# Side-chain swaps in a minibinder for dihydropteroate synthase

The target is bacterial dihydropteroate synthase.

Target sequence: MNRRWEAAGRPLIADAVPKVMGIVNVTPDSFSDGGRWFSIEAAVEHALKLVEEGADILDVGGESTRPGSEIVPAAEEIRRVVPVIEQLAAATSVPISIDTMKPEVAREATRAGACIINDVSGLRDEETARVAVESGAAVVVMHMQGTPQTMQDAPRYDDVVEEVLAYLAERVDWCTNVMGIPRERIAIDPGIGFGKTYEHHLELLRNLGRFGTLECAMLLGVSRKGMLKTMTGRGLDQRLAASVVCSLAGCTLGAQVVRVHDVGPMVDAIKVWNLVRGWGTDDV

Starting minibinder: DPDVEKFKKMLDEIEELLKKPNFKELKEKIRKLLEKWRKEFMKSAKKKVENGEFEKDPKLLQQFKDLWYRALKLFKMYFGKKAAADQ

A model of the two together, with the target as the first chain:
């Protein structure tokens, strides 16, 4: 079952083959002019490598959403991401996503050439939703309990699958019926790594197919996350195989976009699986 | 700066190859040259940032910026020709 996902009439998902969203983090740099320039150009160079490896989408972020990460002012976030997005839009036709919770950043990023707003807060800020309406951008609506600063402080659910499903159903309803964002521009994300325990994550992954009832495209981001250390005992630099396998498993359960650091290996895994197994043949 | 001349010469070669009509035969060679250029350019730029050379010589920083923007145009040509060839 292929859910549509599009930005300003441009299809982001056109067939059953899962799409690969490559992560582009614009990290803090030195305070010198050369250091600032280098940080921006390094992010662009990295993104161009991801395009060559087969990324279908580039997700650009200037503020970390990891637990306890530093808050970056909107003006600084803009200074980080806008030059990257401008250069990528000039260099490639691959769709560009802006990873932000701030409407000012979303507005400047979409003006610079981004066509997807990836908001870990579930598009809670009405002004960010207005940017999506005005620009025609696609949106990713993610579940998170709490904020990046508080989300690991004793996350609690009576039934994590039902509660995340209900949250996303409410956010999708708000986007469509209150803000006028067509369902075809909405992708949902259950928010693996955002305000959940290991046991919550495992339950969500085992039940990922339930999110198909929302009739939106689904994005899954599990790459390099802490639950993979719990599953395998392996440290951050040794999580490639686990990241690819977990992402691939999600694709077999209905994820149509996987957000990954390691694009080449993920593209290879999808190609092999497509040839050997397929994603949903007419045989069903 | 000898790095500036080296990187310019490499881009001259890449541009000449991209202009030839036999892209399908040259695709892998162009890809490898672009990859080599990116890797060496970034290594050089990183070292110059770490050594404070761009602060000491703003003209050098501008030369590196100019080389990078030229390279972006060549990346665009490559990706465009690759997409057409892959059809």
């Amino acid at each position: 079952m292929n859910r549509r996902w599009e930005a300003a009439g441009r299809p982001l998902i056109a067939d059953a083959v899962p799409k690969v969203m490559g992560i582009v983090n614009v990290t803090p740099d030195s305070f010198s002019d050369g250091g600032r320039w280098f940080s921006i150009e390094a992010a662009v160079e990295h993104a161009l490598k991801l395009v060559e490896e087969g990324a279908d989408i580039l997700d650009v972020g200037g503020e970390s959403t990891r637990p306890g990460s530093e808050i970056v002012p909107a003006a600084e976030e803009i200074r980080r991401v806008v030059p990257v997005i401008e250069q990528l839009a000039a260099a490639t036709s691959v769709p560009i996503s802006i990873d932000t919770m701030k409407p000012e950043v979303a507005r400047e990023a979409t003006r610079a050439g981004a066509c997807i707003i990836n908001d870990v807060s579930g598009l809670r800020d009405e002004e960010t939703a207005r940017v999506a309406v005005e620009s025609g951008a696609a949106v990713v609506v993610m579940h998170m309990q709490g904020t990046p600063q508080t989300m690991q402080d004793a996350p609690r659910y009576d039934d994590v699958v039902e509660e995340v499903l209900a949250y996303l159903a409410e956010r999708v309803d708000w986007c469509t019926n209150v803000m006028g964002i067509p369902r075809e521009r909405i992708a949902i994300d259950p928010g693996i790594g955002f305000g959940k325990t290991y046991e919550h994550h495992l339950e969500l992954l085992r039940n990922l197919g339930r999110f198909g009832t929302l009739e939106c495209a689904m994005l899954l981001g599990v790459s390099r996350k802490g639950m993979l250390k719990t599953m395998t005992g392996r440290g951050l630099d040794q999580r490639l195989a686990a990241s690819v396998v977990c992402s691939l498993a999600g694709c077999t359960l209905g994820a149509q976009v996987v957000r990954v650091h390691d694009v080449g290996p993920m593209v290879d895994a999808i190609k092999v699986w497509n040839l050997v197994r397929g994603w949903g043949t007419d045989d069903v | 700066d000898p790095d500036v001349e080296k990187f310019k010469k490499m881009l001259d070669e890449i541009e000449e190859l991209l202009k030839k009509p036999n892209f399908k035969e040259l695709k892998e060679k162009i890809r490898k040259l672009l990859e080599k250029w990116r890797k060496e350019f970034m290594k050089s730029a990183k070292k110059k940032v770490e050594n404070g050379e761009f602060e000491k010589d703003p003209k050098l920083l501008q030369q590196f910026k100019d080389l990078w923007y030229r390279a972006l145009k060549l990346f665009k040509m490559y990706f465009g020709k690759k997409a057409a060839a892959d059809q």

All structures and binding effects described here are computed predictions, and none is an experimental measurement.

Mutant 1. The first swap was F64Y, in the binder's third helix, where the phenylalanine rested against target W37. It was predicted to stabilize the complex, and Y64 entered the parent sequence. The tyrosine kept the W37 contact, while binder R38 also reached target K49. The added hydroxyl made no identified hydrogen bond to the target, so the contacts leave the gain largely unexplained.

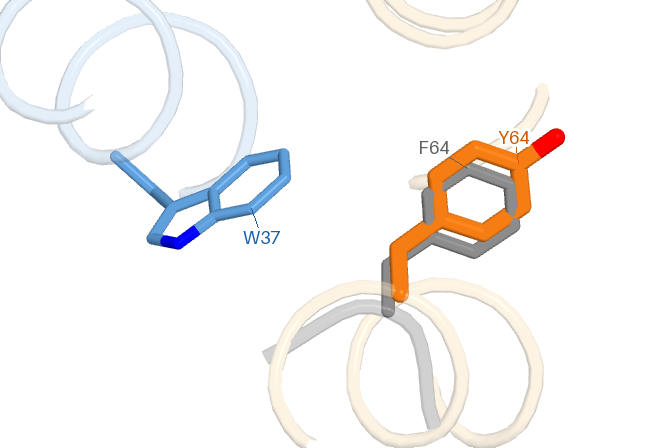
F64Y beside target W37, with the old side chain in gray, the new one in orange and target residues in blue. Throughout, dashed lines are the polar contacts of just the one model drawn; some don't hold up in repeat predictions, and the text doesn't count them.

Mutant 2. A45S changed a second-helix alanine that touched target W37 and F38. Predicted affinity was higher, and the swap was kept. The serine stayed against F38, let go of W37 and formed a hydrogen bond to target E41. Around target W37, binder W68 and Y69 made contact as F41 and F54 withdrew. A small hydroxyl probably suits this spot because it can reach the carboxylate while adding little bulk.

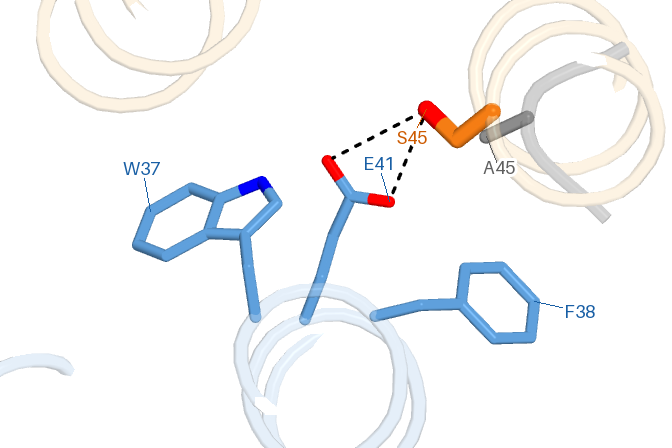
A45S with target W37, F38 and E41.

Mutant 3. Binder R38, in the second helix, lay against target E45 and formed a salt bridge with it. R38W was predicted to weaken binding greatly, so the arginine stayed. Tryptophan still touched E45 but could not pair with its charge, and binder R31 lost contact with target E52. At this acidic patch, a large ring seems a poor substitute for a positive charge.

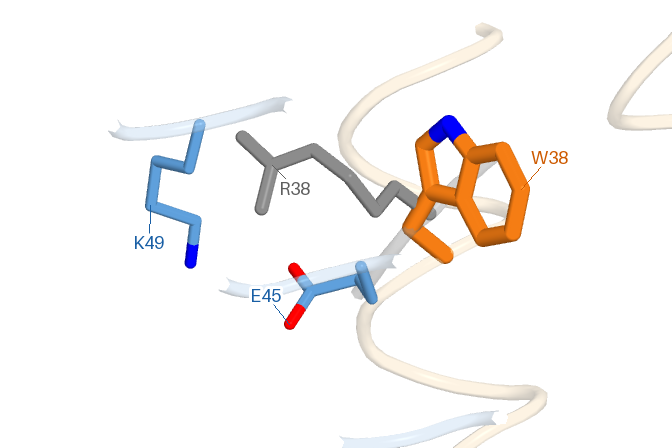
R38W with target E45 and K49.

Mutant 4. F79Y added a hydroxyl to a third-helix ring that sat against target V51 and E52. Predicted affinity was lower, and the parent sequence was unchanged. Y79 touched only V51, and neighboring binder Y78 lost its hydrogen bond to E52, although binder R38 gained a salt bridge there. The hydroxyl may have disturbed the way the two rings fit around that glutamate.

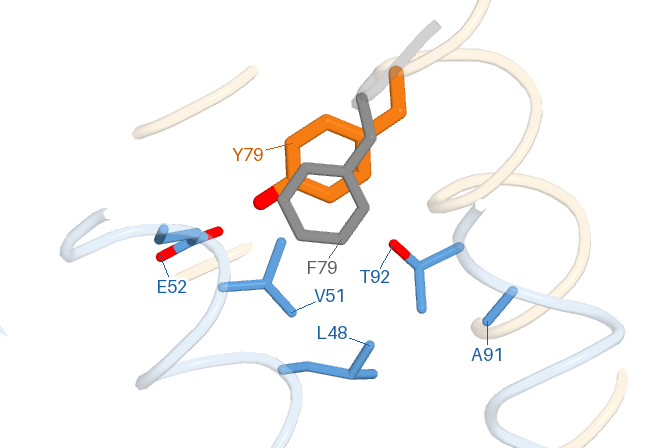
F79Y with target L48, V51, E52, A91 and T92.

Mutant 5. K46R exchanged one basic residue for another in the second helix, where the lysine leaned on target F38. Predicted binding was essentially unchanged, and K46 was retained. Arginine made the same contact, which suggests that either long side chain can cover this part of the ring.

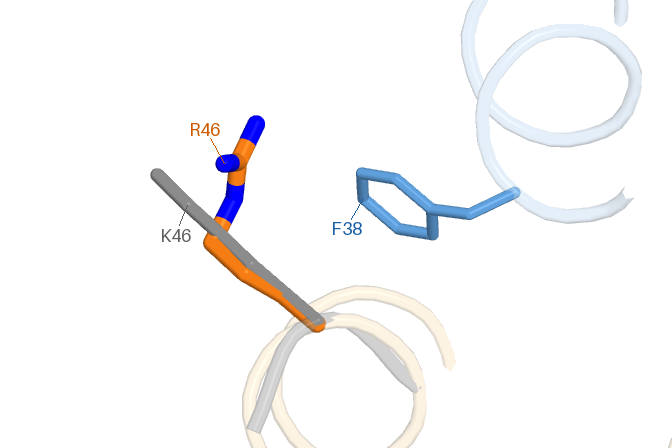
K46R beside target F38.

Mutant 6. In the third helix, binder K76 touched target A90 and A91, and its backbone formed a hydrogen bond with that of A91. K76Y was predicted to destabilize the complex and was dropped. Tyrosine touched A91 and T92 but lost A90 and the backbone bond, and the salt bridge from binder K82 to target E52 disappeared. A rigid ring may keep the binder from settling against the end of this target helix.

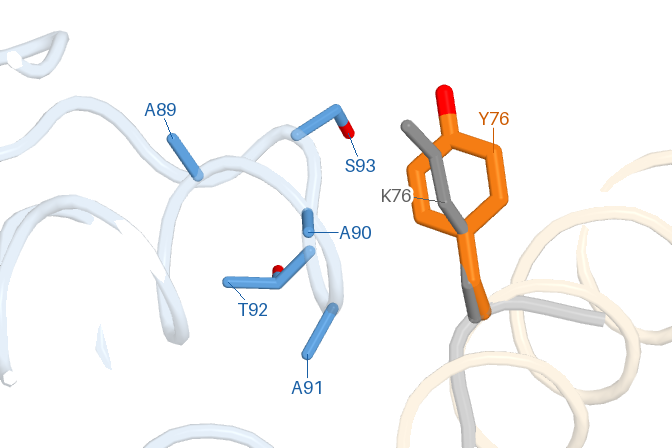
K76Y with target A89, A90, A91, T92 and S93.

Mutant 7. L61I moved the branch point of a third-helix leucine that contacted target D33, G34 and W37. The swap made little difference to predicted affinity, and the parent sequence kept its leucine. Isoleucine only grazed D33 and G34 and no longer reached W37. Close packing here may matter little, or a new hydrogen bond from binder K76 to the backbone of target A89 may have compensated.

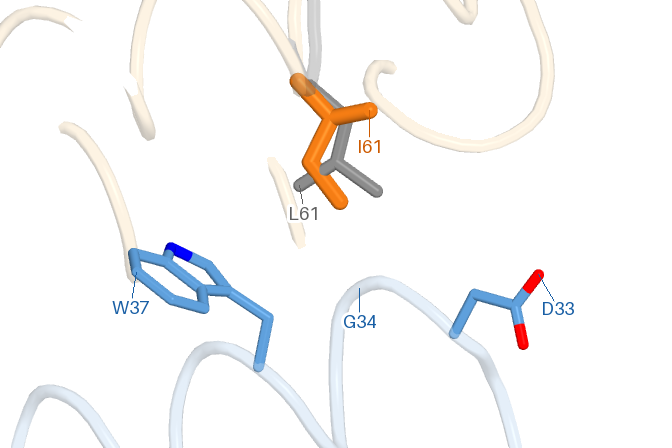
L61I with target D33, G34 and W37.

Mutant 8. S45K and W68L came together. Binder S45 had touched target F38 and bonded to E41, while W68, in the third helix, spanned target W37, E41, V44 and E45 and formed a hydrogen bond with Q87. The pair was predicted to weaken binding severely and was discarded. The binder could not be placed reliably, leaving no new contacts to interpret. Lysine may have crowded a tight spot, and leucine offers less surface than tryptophan, but their effects cannot be separated.

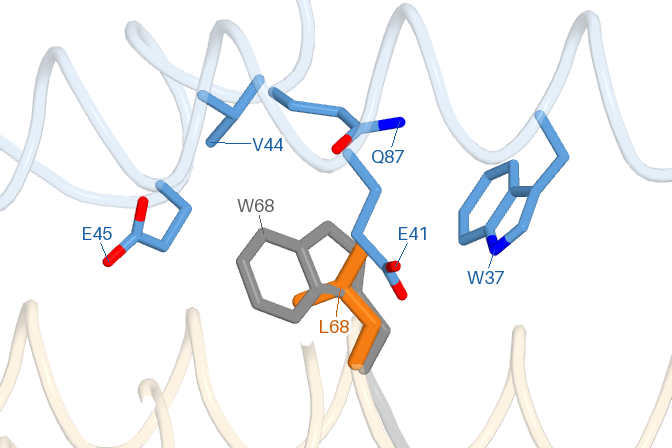
W68L, laid onto the parent's pose, with target W37, E41, V44, E45 and Q87.

Mutant 9. W68R on its own replaced the indole that stretched across target W37, E41, V44 and E45 and bonded to Q87. Predicted affinity was far lower, so W68 remained. Arginine preserved most of those contacts, including the Q87 bond, and added a hydrogen bond to the E41 backbone. However, it lost E45, and binder Y78 came away from target E52. Hydrogen bonding apparently could not replace the indole's broad, mostly nonpolar face.

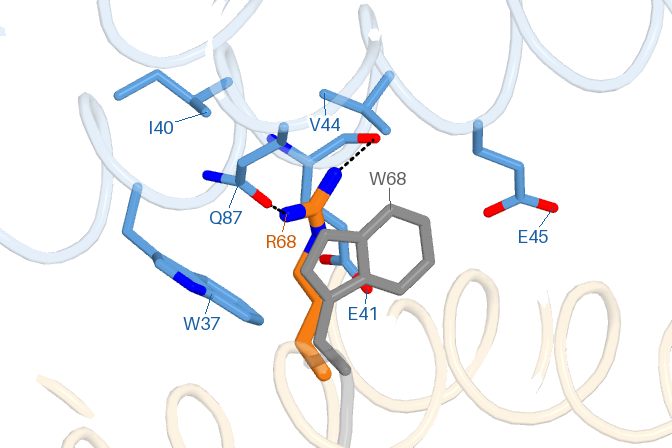
W68R with target W37, I40, E41, V44, E45 and Q87.

Mutant 10. This mutant combined W68Y, at the same central tryptophan, with K76M, at the lysine beside target A90 and A91. It was predicted to destabilize the complex strongly, and neither swap was carried forward. Y68 reached only target W37 and E41, giving up V44, E45 and Q87. M76 held A90 but lost A91 and the backbone bond. A smaller ring probably covers too little at position 68, though either swap could have contributed.

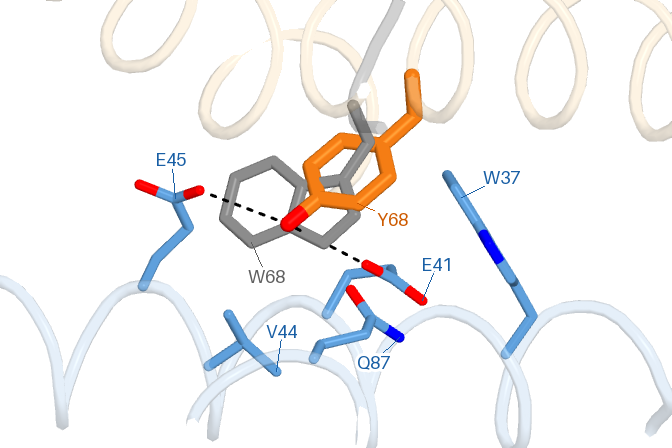
W68Y with target W37, E41, V44, E45 and Q87.

Mutant 11. K29E reversed the charge of a second-helix residue that had no lasting contact with the target. Predicted binding stayed about level, and the swap was not adopted. The glutamate made no steady contact either, so the charge here is probably too remote to matter much.

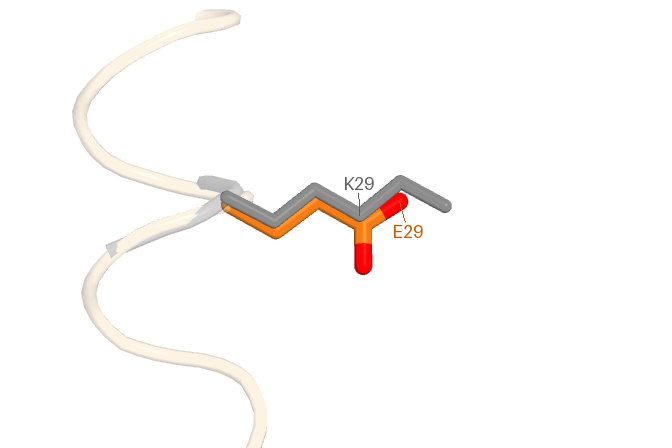
K29E, with no target residue close enough to be drawn.

Mutant 12. L72A shortened a third-helix leucine nestled against target Q87 and A91. Predicted affinity fell sharply, and the parent sequence stood. Alanine merely brushed Q87, and the binder shifted on the target. Binder W68 lost its Q87 hydrogen bond and its E45 contact, while binder E35 moved near the like charge of target E52. The leucine likely acts as a spacer that keeps neighboring residues aligned.

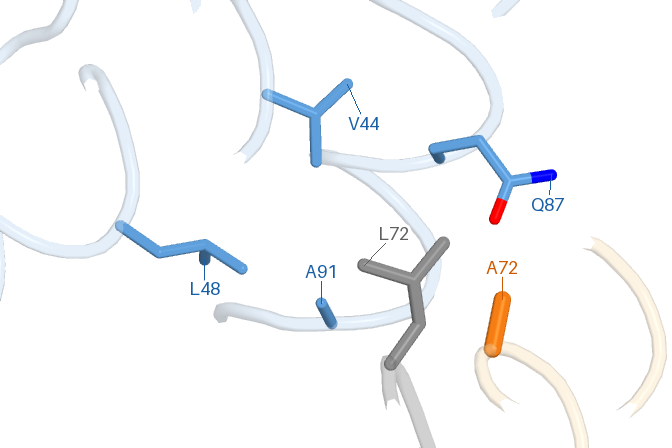
L72A with target V44, L48, Q87 and A91.

Mutant 13. W37F changed the binder's own W37, in the second helix, and G80D changed a glycine in the third. Neither original residue touched the target consistently. Together, the swaps were predicted to strengthen binding, and both joined the parent sequence. F37 stayed off the interface, and D80 only skimmed target S93. Elsewhere, binder R38 reached target K49, W68 reached L48, and K76 reached T92. The gain may reflect a subtle resettling of the helices, but neither swap can be credited alone.

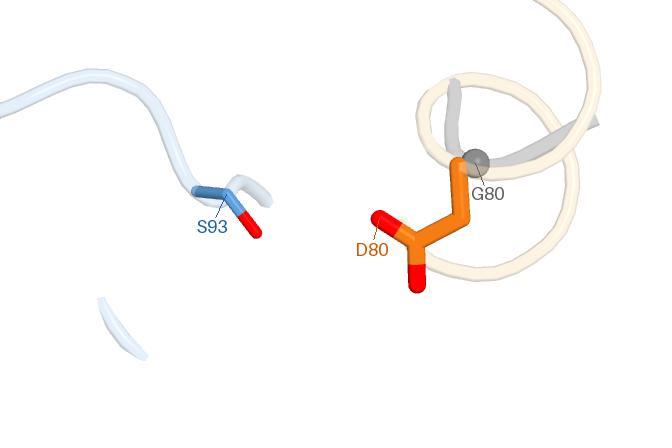
G80D near target S93.

Mutant 14. M42Y was paired with E55L. Binder M42, in the second helix, touched target F38, E41, A42 and E45, while E55, in a loop, touched S32 and bonded to the G34 backbone. The modelled complex was about as stable as before, and neither swap was kept. Y42 retained the methionine's partners except E41, whereas L55 lost steady contact with the target. Those loop contacts may be dispensable, unless the tyrosine offset their loss.

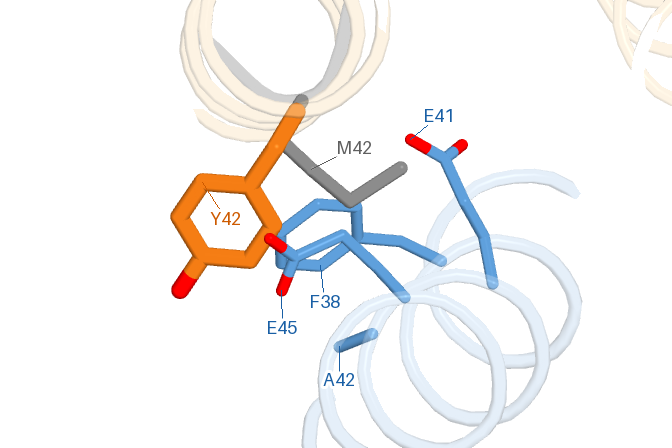
M42Y with target F38, E41, A42 and E45.

Mutant 15. S45T enlarged the serine that touched target F38 and bonded to E41, and L72M replaced the leucine beside target Q87 and A91. This combination was predicted to weaken binding and was set aside. T45 touched target W37, F38 and E41, but without the hydrogen bond. M72 kept Q87 and traded A91 for V44 and L48, while binder W68 lost L48. The missing bond or competition for space near W68 could each explain the decline.

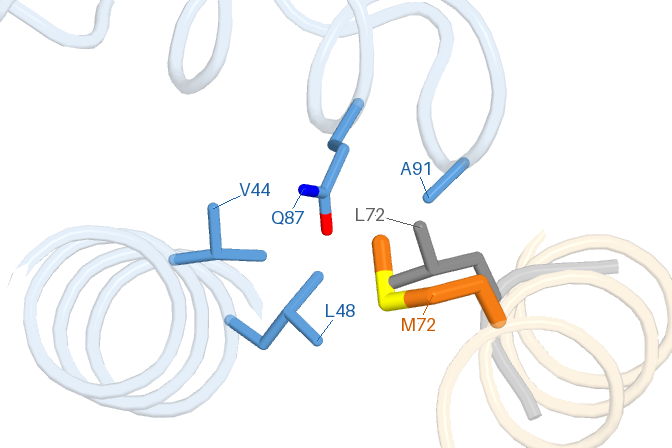
L72M with target V44, L48, Q87 and A91.

Mutant 16. R38D reversed the charge of the binder arginine that paired with target E45 and by now also touched K49. Predicted affinity was much lower, and R38 was retained. No dependable binding arrangement emerged. Aspartate would remove the salt bridge and bring a negative charge toward E45. Taken with R38W, this suggests that the position needs a long, positive side chain.

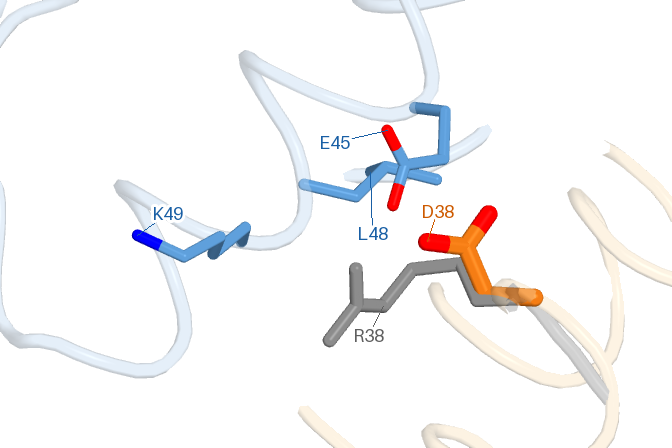
R38D, laid onto the parent's pose, with target E45, L48 and K49.

The best design overall was mutant 13, which carried W37F, A45S, F64Y and G80D. Its interface was modelled with confidence, and its predicted binding was far stronger than that of the starting minibinder.

Final sequence: DPDVEKFKKMLDEIEELLKKPNFKELKEKIRKLLEKFRKEFMKSSKKKVENGEFEKDPKLLQQYKDLWYRALKLFKMYFDKKAAADQ

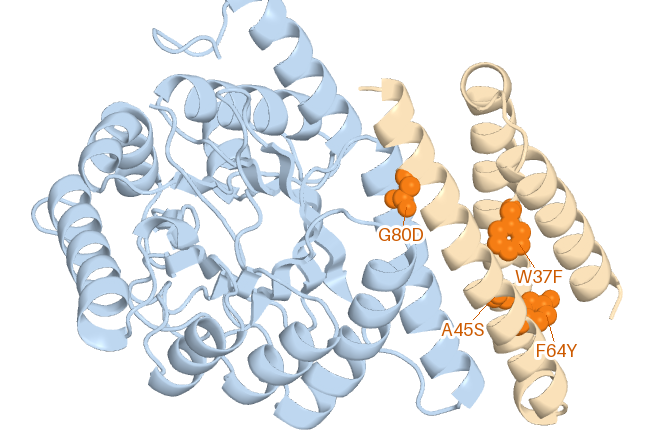
The whole final complex, with the target in pale blue, the binder in pale orange and side chains that differ from the start as orange spheres.

The predictions favor a binder that combines broad nonpolar cover with well-placed polar groups along the target helix running from W37 to E52. Binder positions 68, 72 and 38 appear to carry the interface. Position 68 favors tryptophan, which spans target W37 to L48 and bonds to Q87. Position 72 favors leucine's bulk against target Q87 and A91, and position 38 favors arginine opposite target E45.

Around that core, the predictions prefer a small serine at binder position 45 to bond with target E41, phenylalanine at 79 against V51 and E52, and a flexible lysine at 76 beside A90 and A91. Tyrosine at 64 and the pairing of F37 with D80 were also favored, although none had a steady target contact in the final model. Binder positions 29, 46 and 61 tolerated the swaps tried, as did 42 and 55 when changed together.

The changes to avoid, on these predictions, are removing or reversing the charge at binder position 38, replacing the indole at 68, shrinking 72, and putting tyrosine at 76 or 79. Enlarging position 45 also deserves caution, though it was tried only alongside other swaps.